# Shaping a nanobody against an ABC transporter

A tyrosine on a loop of the target, an ABC transporter from Pseudomonadota, offers a binder both an aromatic ring to lean on and a hydroxyl for hydrogen bonding. Our binder, a 114-residue nanobody, covers this loop and the neighboring helices. All structures and binding outcomes here are computed rather than measured.

Target sequence: MPIVTTATANRSSQQGELLSVEAISKRFGGVQALKDVSFAIGRNEIVGLIGPNGSGKSTCVNLLSGLLPVSGGQVRFKGEVITGRPIYDVVARGLARTFQATQVFPEYTARQNVLVGCHSMFKAGAIGSISRASHAVSEHRQISKQADEVLDFVGLGPRKDQIAATLSAAEQRLLMIAVALAASPDLVLLDEPAAGMVAGERRALARIIRDLPQRGISALVIEHHMGLIMEVCDRIVVLNFGQKIAEGTPAEIRANQTVIDAYLGHRDHA

Starting nanobody: QVQLVESGGGLVQAGGSLRLSCAASGSISDAIVAGWYRQAPGKQRELVAAIESDGYINYADSVKGRFTLSRDNAKNTVYLQMNSLKPEDTAVYYCNVFNGRPYWGQGTQVTVSS

A model of the two together, with the target as the first chain:
Amino acid sequence: MPIVTTATANRSSQQGELLSVEAISKRFGGVQALKDVSFAIGRNEIVGLIGPNGSGKSTCVNLLSGLLPVSGGQVRFKGEVITGRPIYDVVARGLARTFQATQVFPEYTARQNVLVGCHSMFKAGAIGSISRASHAVSEHRQISKQADEVLDFVGLGPRKDQIAATLSAAEQRLLMIAVALAASPDLVLLDEPAAGMVAGERRALARIIRDLPQRGISALVIEHHMGLIMEVCDRIVVLNFGQKIAEGTPAEIRANQTVIDAYLGHRDHA
Amino acid sequence: QVQLVESGGGLVQAGGSLRLSCAASGSISDAIVAGWYRQAPGKQRELVAAIESDGYINYADSVKGRFTLSRDNAKNTVYLQMNSLKPEDTAVYYCNVFNGRPYWGQGTQVTVSS
């Protein structure tokens, strides 16, 4: 499978890489979920990660976030190897994920969720109380300062005092993004952020994602359908059967017959 | 583990006052959220008033000017002074403190008769 990113690769090399995924592999018993997957994310870049169901997208994101260990290869973030580090350390280095192991607290307001969500992420890291206490004072001030700004950024400013349980499903997804952004990450992993959204909601989400680089934030957007990806991404990485089968601009990927065939599966008529 | 015990609820005529108290079994001085929520029959729980980690006190619009939230860290107690009570204030009032996780009291009934 050819890698078609010469212009993008040159630009990324000149600007330095924010994330470098270096031949990562993952096995679950006898099943090889990922094999030799490599790609990079530059600063102020929005990269899509797509593929059919079962292609390895979820496994890839779990390895990048530190949720699961790699079986081989490594991941570099801001020049340092993060492979094997616990989730709290990865998050502290500026790599956030809109993930839900920790859910929005339904009985708290949107603003309260921003405040408590960041504290929950620190507790989920299982770090010592001494380290958390030191950062908690500084983080309280930072998060409080940013809460209204982040809520405005995701379009929830008018809803900041609304109880989260009364938000729509789409608004609750936007709140999860706001919580992830409140710690000012360098890179955010957006895991199927458009799931369950209607067209108007997806357009609003697309604007939010396109605006992330203006705040100095790069993104990896994970989807299995191409709609949002084609609209917001600078480059797209395509997985199939645990391997990268293509990388390129949205236009290049849209026209790529290998990608089209992977989504059709056994119905290759070409 | 923090336990919260509410007191001060009851029956009162419209225009009257009540003071709710919430005693915590542990320190509340470092709580991220501490305050009061309420739930009327058939309705969703709603914020009444809460002090947040930055010292901001968030009052529901429906209670601004009538209710005052305060806290006594030495007694680990959160107070809600409710003045000019209206029948629509009738609800079960729940104390809440967030310190690593949310803790809720059992609730105290406030009934405002017209």

Numbering is sequential along each chain, without an antibody scheme. The tyrosine is target Tyr108, initially met by binder Tyr37, Asn96 and Phe98. Each variant is built on the current lead, the best design so far.

## 1. Pro102 to Val

The Pro102 to Val variant is predicted to bind less tightly than the starting design. Either CDR3 side chain rests against target Phe105, and binder Val33 even gains contact with target Tyr108, so the contacts do not explain the loss. Proline stays.

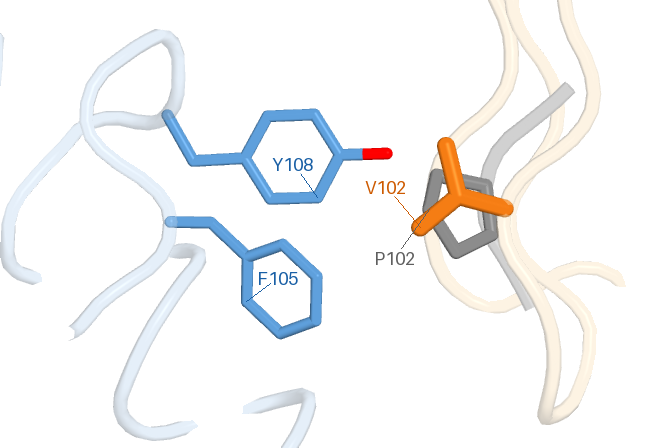
Binder Pro102 to Val, with the old side chain gray, the new one orange, and target Phe105 and Tyr108 blue. In every panel, a dashed line is a polar contact in that particular model; the text counts only contacts that most of the models share.

## 2. Gly100 to Gln

Gly100 to Gln is expected to leave affinity about the same. Neither residue at this CDR3 position steadily engages the target. Binder Ser53 loses contact with target His140 at no apparent cost. Glycine is kept.

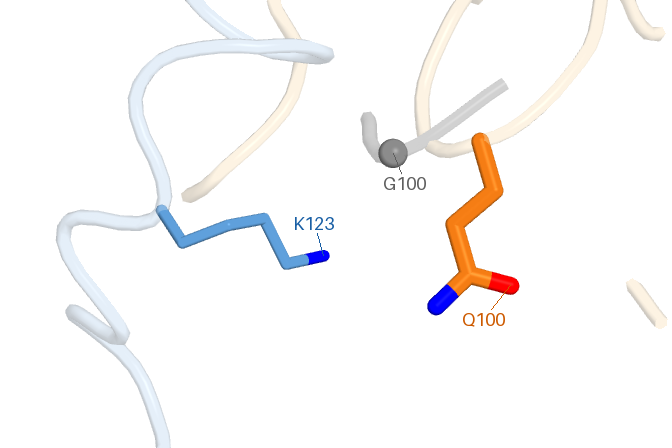
Binder Gly100 to Gln, shown with target Lys123.

## 3. Ile32 to Gly

For Ile32 to Gly, the computed effect on binding is strongly negative. In CDR1, isoleucine lies against target Leu115, Val116 and His119; with glycine, the nanobody cannot be placed reliably. Losing that hydrophobic cover is the likely cause, and isoleucine stays.

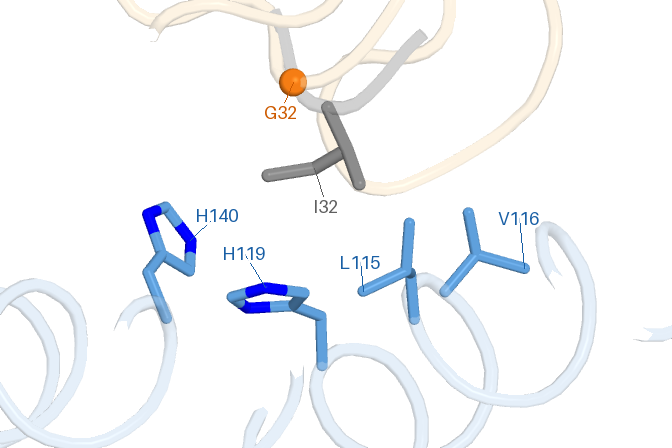
Binder Ile32 to Gly, laid onto the current lead's pose beside target Leu115, Val116, His119 and His140.

## 4. Asp54 to Gly

With Asp54 to Gly, the nanobody is predicted to bind more avidly than the current lead. The CDR2 aspartate forms a salt bridge with target Arg111 and touches Ser144, whereas glycine only grazes target His140, Arg141 and Ser144. A salt bridge does not always repay the cost of stripping water from its charges, which may be the case here. Gly54 is carried forward.

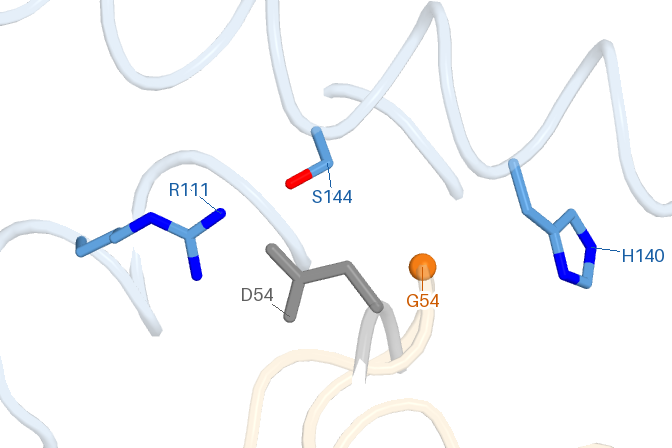
Binder Asp54 to Gly, with target Arg111, His140 and Ser144.

## 5. Glu52 to Asp and Gly100 to Tyr

In the modelled complex, Glu52 to Asp with Gly100 to Tyr makes binding far less favorable. Binder Glu52, in CDR2, pairs with target Arg111, hydrogen-bonds to Gln112 and lies against Leu115, while binder Gly100 only brushes target Lys123. The variant has no dependable pose, and the loss cannot be assigned to either edit alone. Both are dropped.

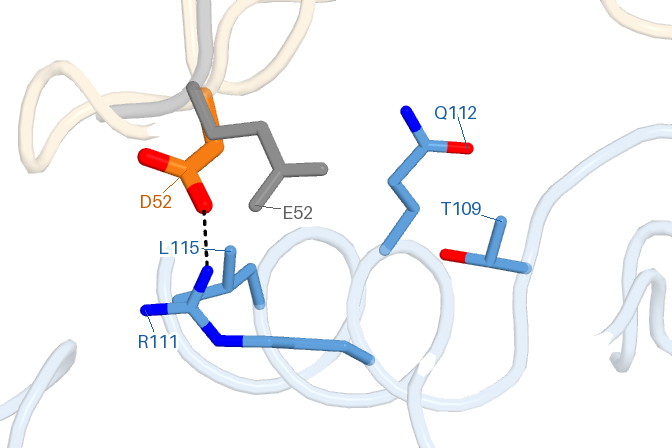
Binder Glu52 to Asp, with target Thr109, Arg111, Gln112 and Leu115.

## 6. Glu52 to Thr

The Glu52 to Thr variant is predicted to bind far less tightly than the current lead, and its placement is uncertain. Short and neutral, threonine cannot form the salt bridge to target Arg111, suggesting that charge, reach or both matter. Glutamate remains.

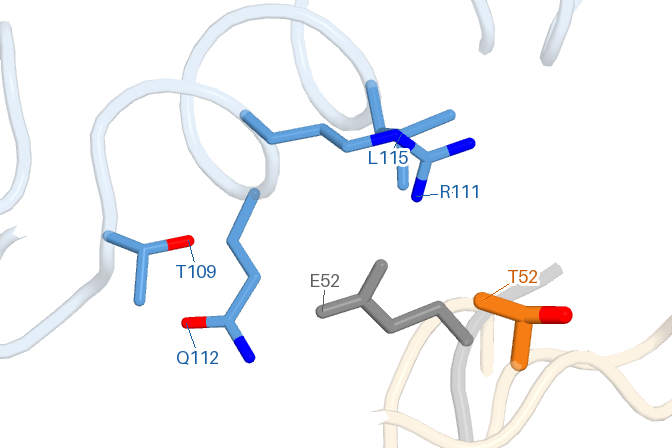
Binder Glu52 to Thr, overlaid on the current lead's pose near target Arg111, Gln112 and Leu115.

## 7. Val33 to Leu

Val33 to Leu is expected to raise affinity. In CDR1, valine meets only target Gln112, while leucine also reaches Tyr108 and Val116, probably filling spare room with nonpolar surface. Binder Pro102 gains contact with target Tyr108, although binder Glu52 loses its hydrogen bond and packing with target Gln112. Leu33 joins the current lead.

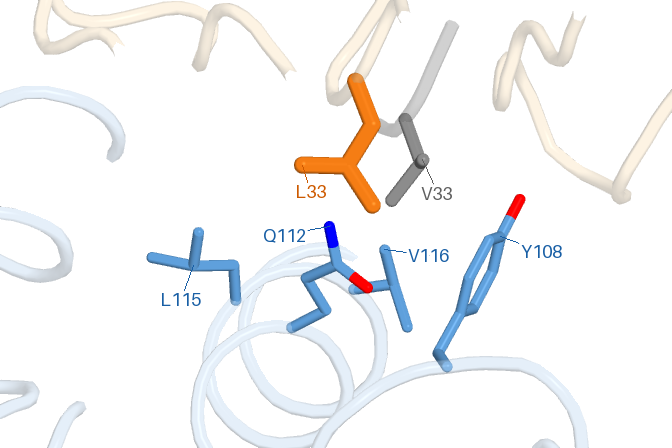
Binder Val33 to Leu, among target Tyr108, Gln112, Leu115 and Val116.

## 8. Leu33 to Ile

For Leu33 to Ile, computed binding is essentially flat. Isoleucine keeps the contacts with target Tyr108, Gln112 and Val116, and binder Glu52 regains its hydrogen bond to that glutamine. Size seems to matter more here than branching. Leucine is retained.

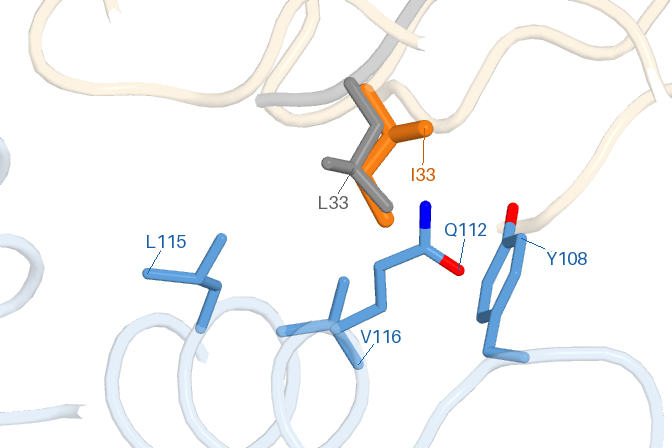
Binder Leu33 to Ile, among target Tyr108, Gln112, Leu115 and Val116.

## 9. Ser53 to Gln and Tyr56 to Ala

With Ser53 to Gln and Tyr56 to Ala, the nanobody is predicted to bind about as avidly as the current lead. Glutamine keeps serine's contact with target His140 and adds His119, while alanine gives up tyrosine's faint touch on target Arg111. These CDR2 edits may each matter little, or may cancel. Neither is kept.

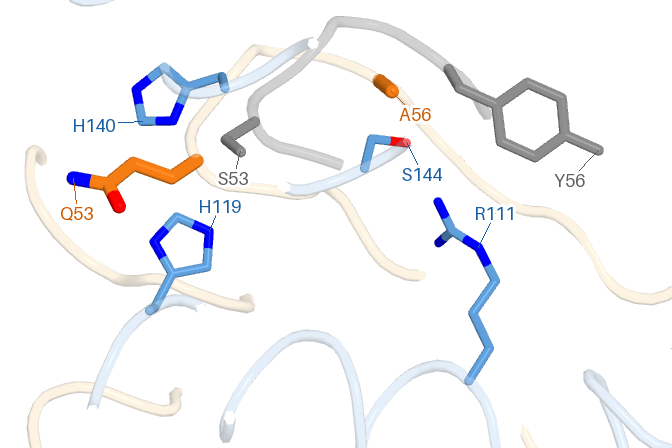
Binder Ser53 to Gln and Tyr56 to Ala, with target Arg111, His119, His140 and Ser144.

## 10. Gly54 to Asp and Tyr56 to Arg

In the modelled complex, Gly54 to Asp with Tyr56 to Arg leaves binding about as favorable. Where glycine has no lasting contact, aspartate meets target His140 and Arg141 and hydrogen-bonds to Ser144. Arginine, replacing a barely engaged tyrosine, forms a salt bridge with target Asp148 but approaches positively charged Arg111 and Lys160. Attraction and repulsion may offset each other. The current lead stands.

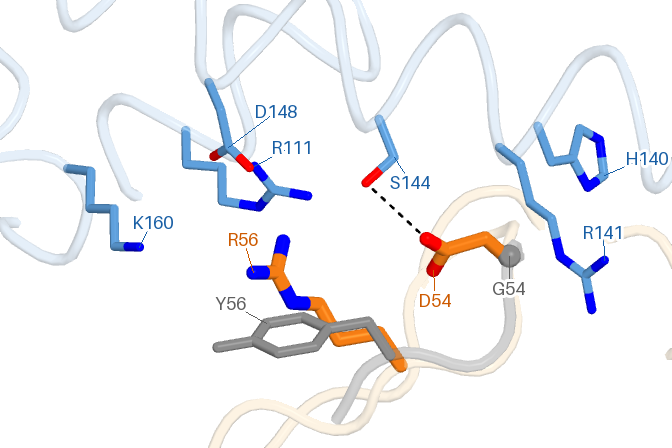
Binder Gly54 to Asp and Tyr56 to Arg, with target Arg111, His140, Arg141, Ser144, Asp148 and Lys160.

## 11. Asn96 to Tyr

The Asn96 to Tyr variant is predicted to bind far less tightly. The CDR3 asparagine nestles against target Tyr108 and hydrogen-bonds to it, whereas the variant yields no trustworthy arrangement. A bulky ring probably cannot fit where the small amide sits. Asparagine stays.

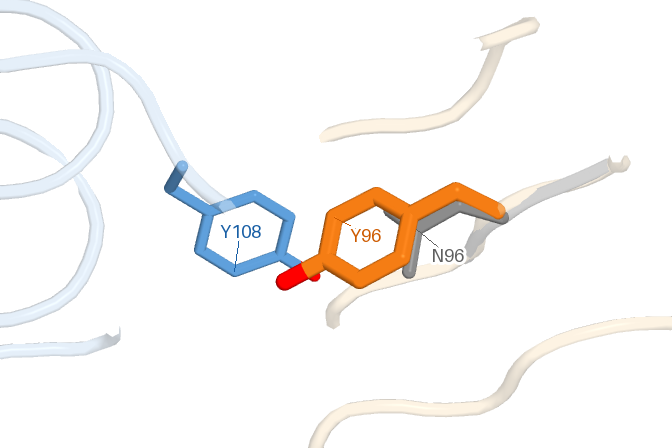
Binder Asn96 to Tyr, laid onto the current lead's pose beside target Tyr108.

## 12. Leu33 to Ile and Glu52 to Asp

Together, Leu33 to Ile and Glu52 to Asp are expected to lower affinity. Isoleucine preserves leucine's contacts and is neutral alone, which points to aspartate. Yet aspartate keeps the salt bridge to target Arg111 and the contact with Leu115, and adds a hydrogen bond to Ser144. The contacts leave the loss unexplained, though the shorter side chain may strain the geometry. Neither edit is adopted.

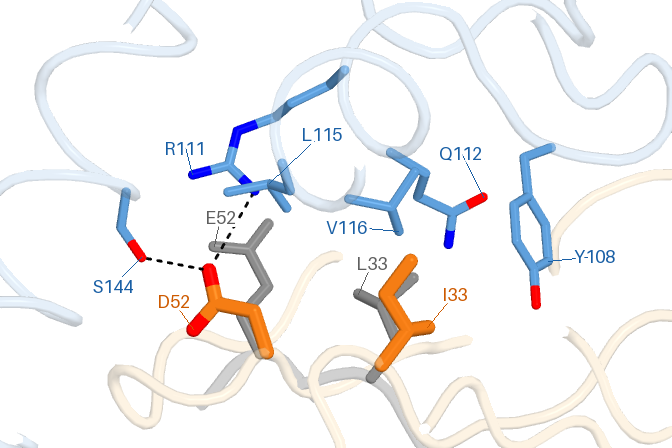
Binder Leu33 to Ile and Glu52 to Asp, with target Tyr108, Arg111, Gln112, Leu115, Val116 and Ser144.

## 13. Phe98 to Tyr and Pro102 to Ser

For Phe98 to Tyr with Pro102 to Ser, the computed effect on binding is positive. Tyrosine keeps phenylalanine's contacts with target Tyr108 and Val116, and serine replaces proline's packing against Tyr108 with a hydrogen bond. Both CDR3 positions release target Phe105, and binder Trp104 loses contact with target Tyr108. The new bond may help, but neither edit is tested alone. Both are carried forward.

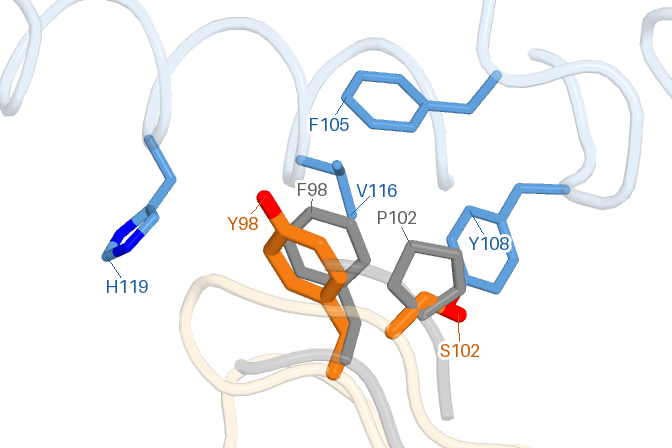
Binder Phe98 to Tyr and Pro102 to Ser, with target Phe105, Tyr108, Val116 and His119.

## 14. Ser102 to His

With Ser102 to His, the nanobody is predicted to bind far less avidly. Histidine still hydrogen-bonds to target Tyr108 and adds packing against it and Phe105. However, the nanobody shifts, and binder Leu33 and Tyr98 lose contact with target Tyr108. The larger side chain seems to displace its neighbors, and serine stays.

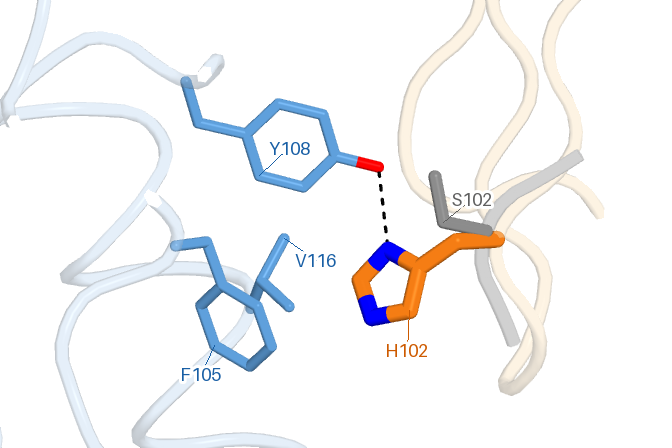
Binder Ser102 to His, with target Phe105, Tyr108 and Val116.

## 15. Ile32 to Ser and Ala50 to Leu

In the modelled complex, Ile32 to Ser with Ala50 to Leu makes binding far less favorable, with no convincing pose. In the current lead, binder Ile32 rests on target His119 and His140, and binder Ala50 in CDR2 skims target Gln112. The earlier glycine variant makes losing isoleucine a plausible cause, but crowding by leucine could contribute. Both edits are dropped.

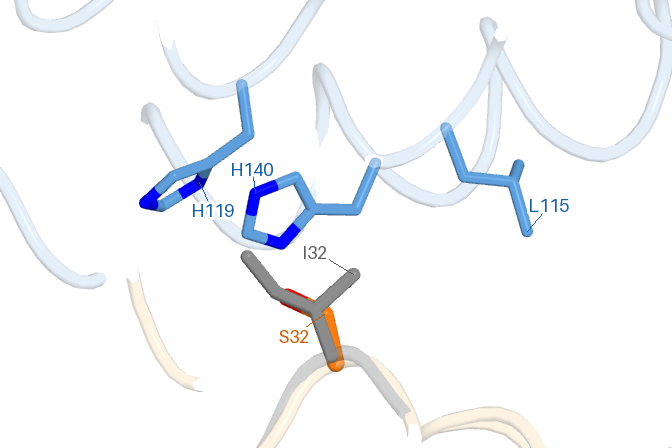
Binder Ile32 to Ser, overlaid on the current lead's pose near target Leu115, His119 and His140.

## The final design and what this target wants

The best design is variant 13, carrying Val33 to Leu, Asp54 to Gly, Phe98 to Tyr and Pro102 to Ser. It is predicted to bind far better than the start, with moderate confidence in its modelled interface.

Final nanobody: QVQLVESGGGLVQAGGSLRLSCAASGSISDAILAGWYRQAPGKQRELVAAIESGGYINYADSVKGRFTLSRDNAKNTVYLQMNSLKPEDTAVYYCNVYNGRSYWGQGTQVTVSS

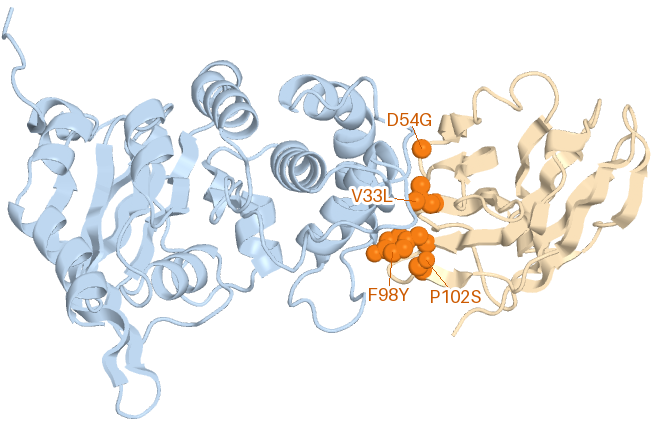
The final complex, with the target pale blue, the binder pale orange, and side chains that differ from the start as orange spheres.

The predictions favor surrounding target Tyr108 closely: leucine or isoleucine at binder position 33, a compact hydrogen-bonding asparagine at 96, and Tyr98 paired with Ser102. Binder Tyr37, in the framework, also meets this ring, though its importance is untested. Along the helices, they favor hydrophobic isoleucine at binder position 32, glutamate at 52 reaching target Arg111, and glycine at 54, although aspartate there is tolerated alongside binder Arg56. Binder positions 53 and 56 appear more forgiving, on the evidence of paired edits.

On the binder, the predictions argue against stripping the side chain from 32, shortening or neutralizing 52, putting a bulky ring at 96, or placing valine or histidine at 102.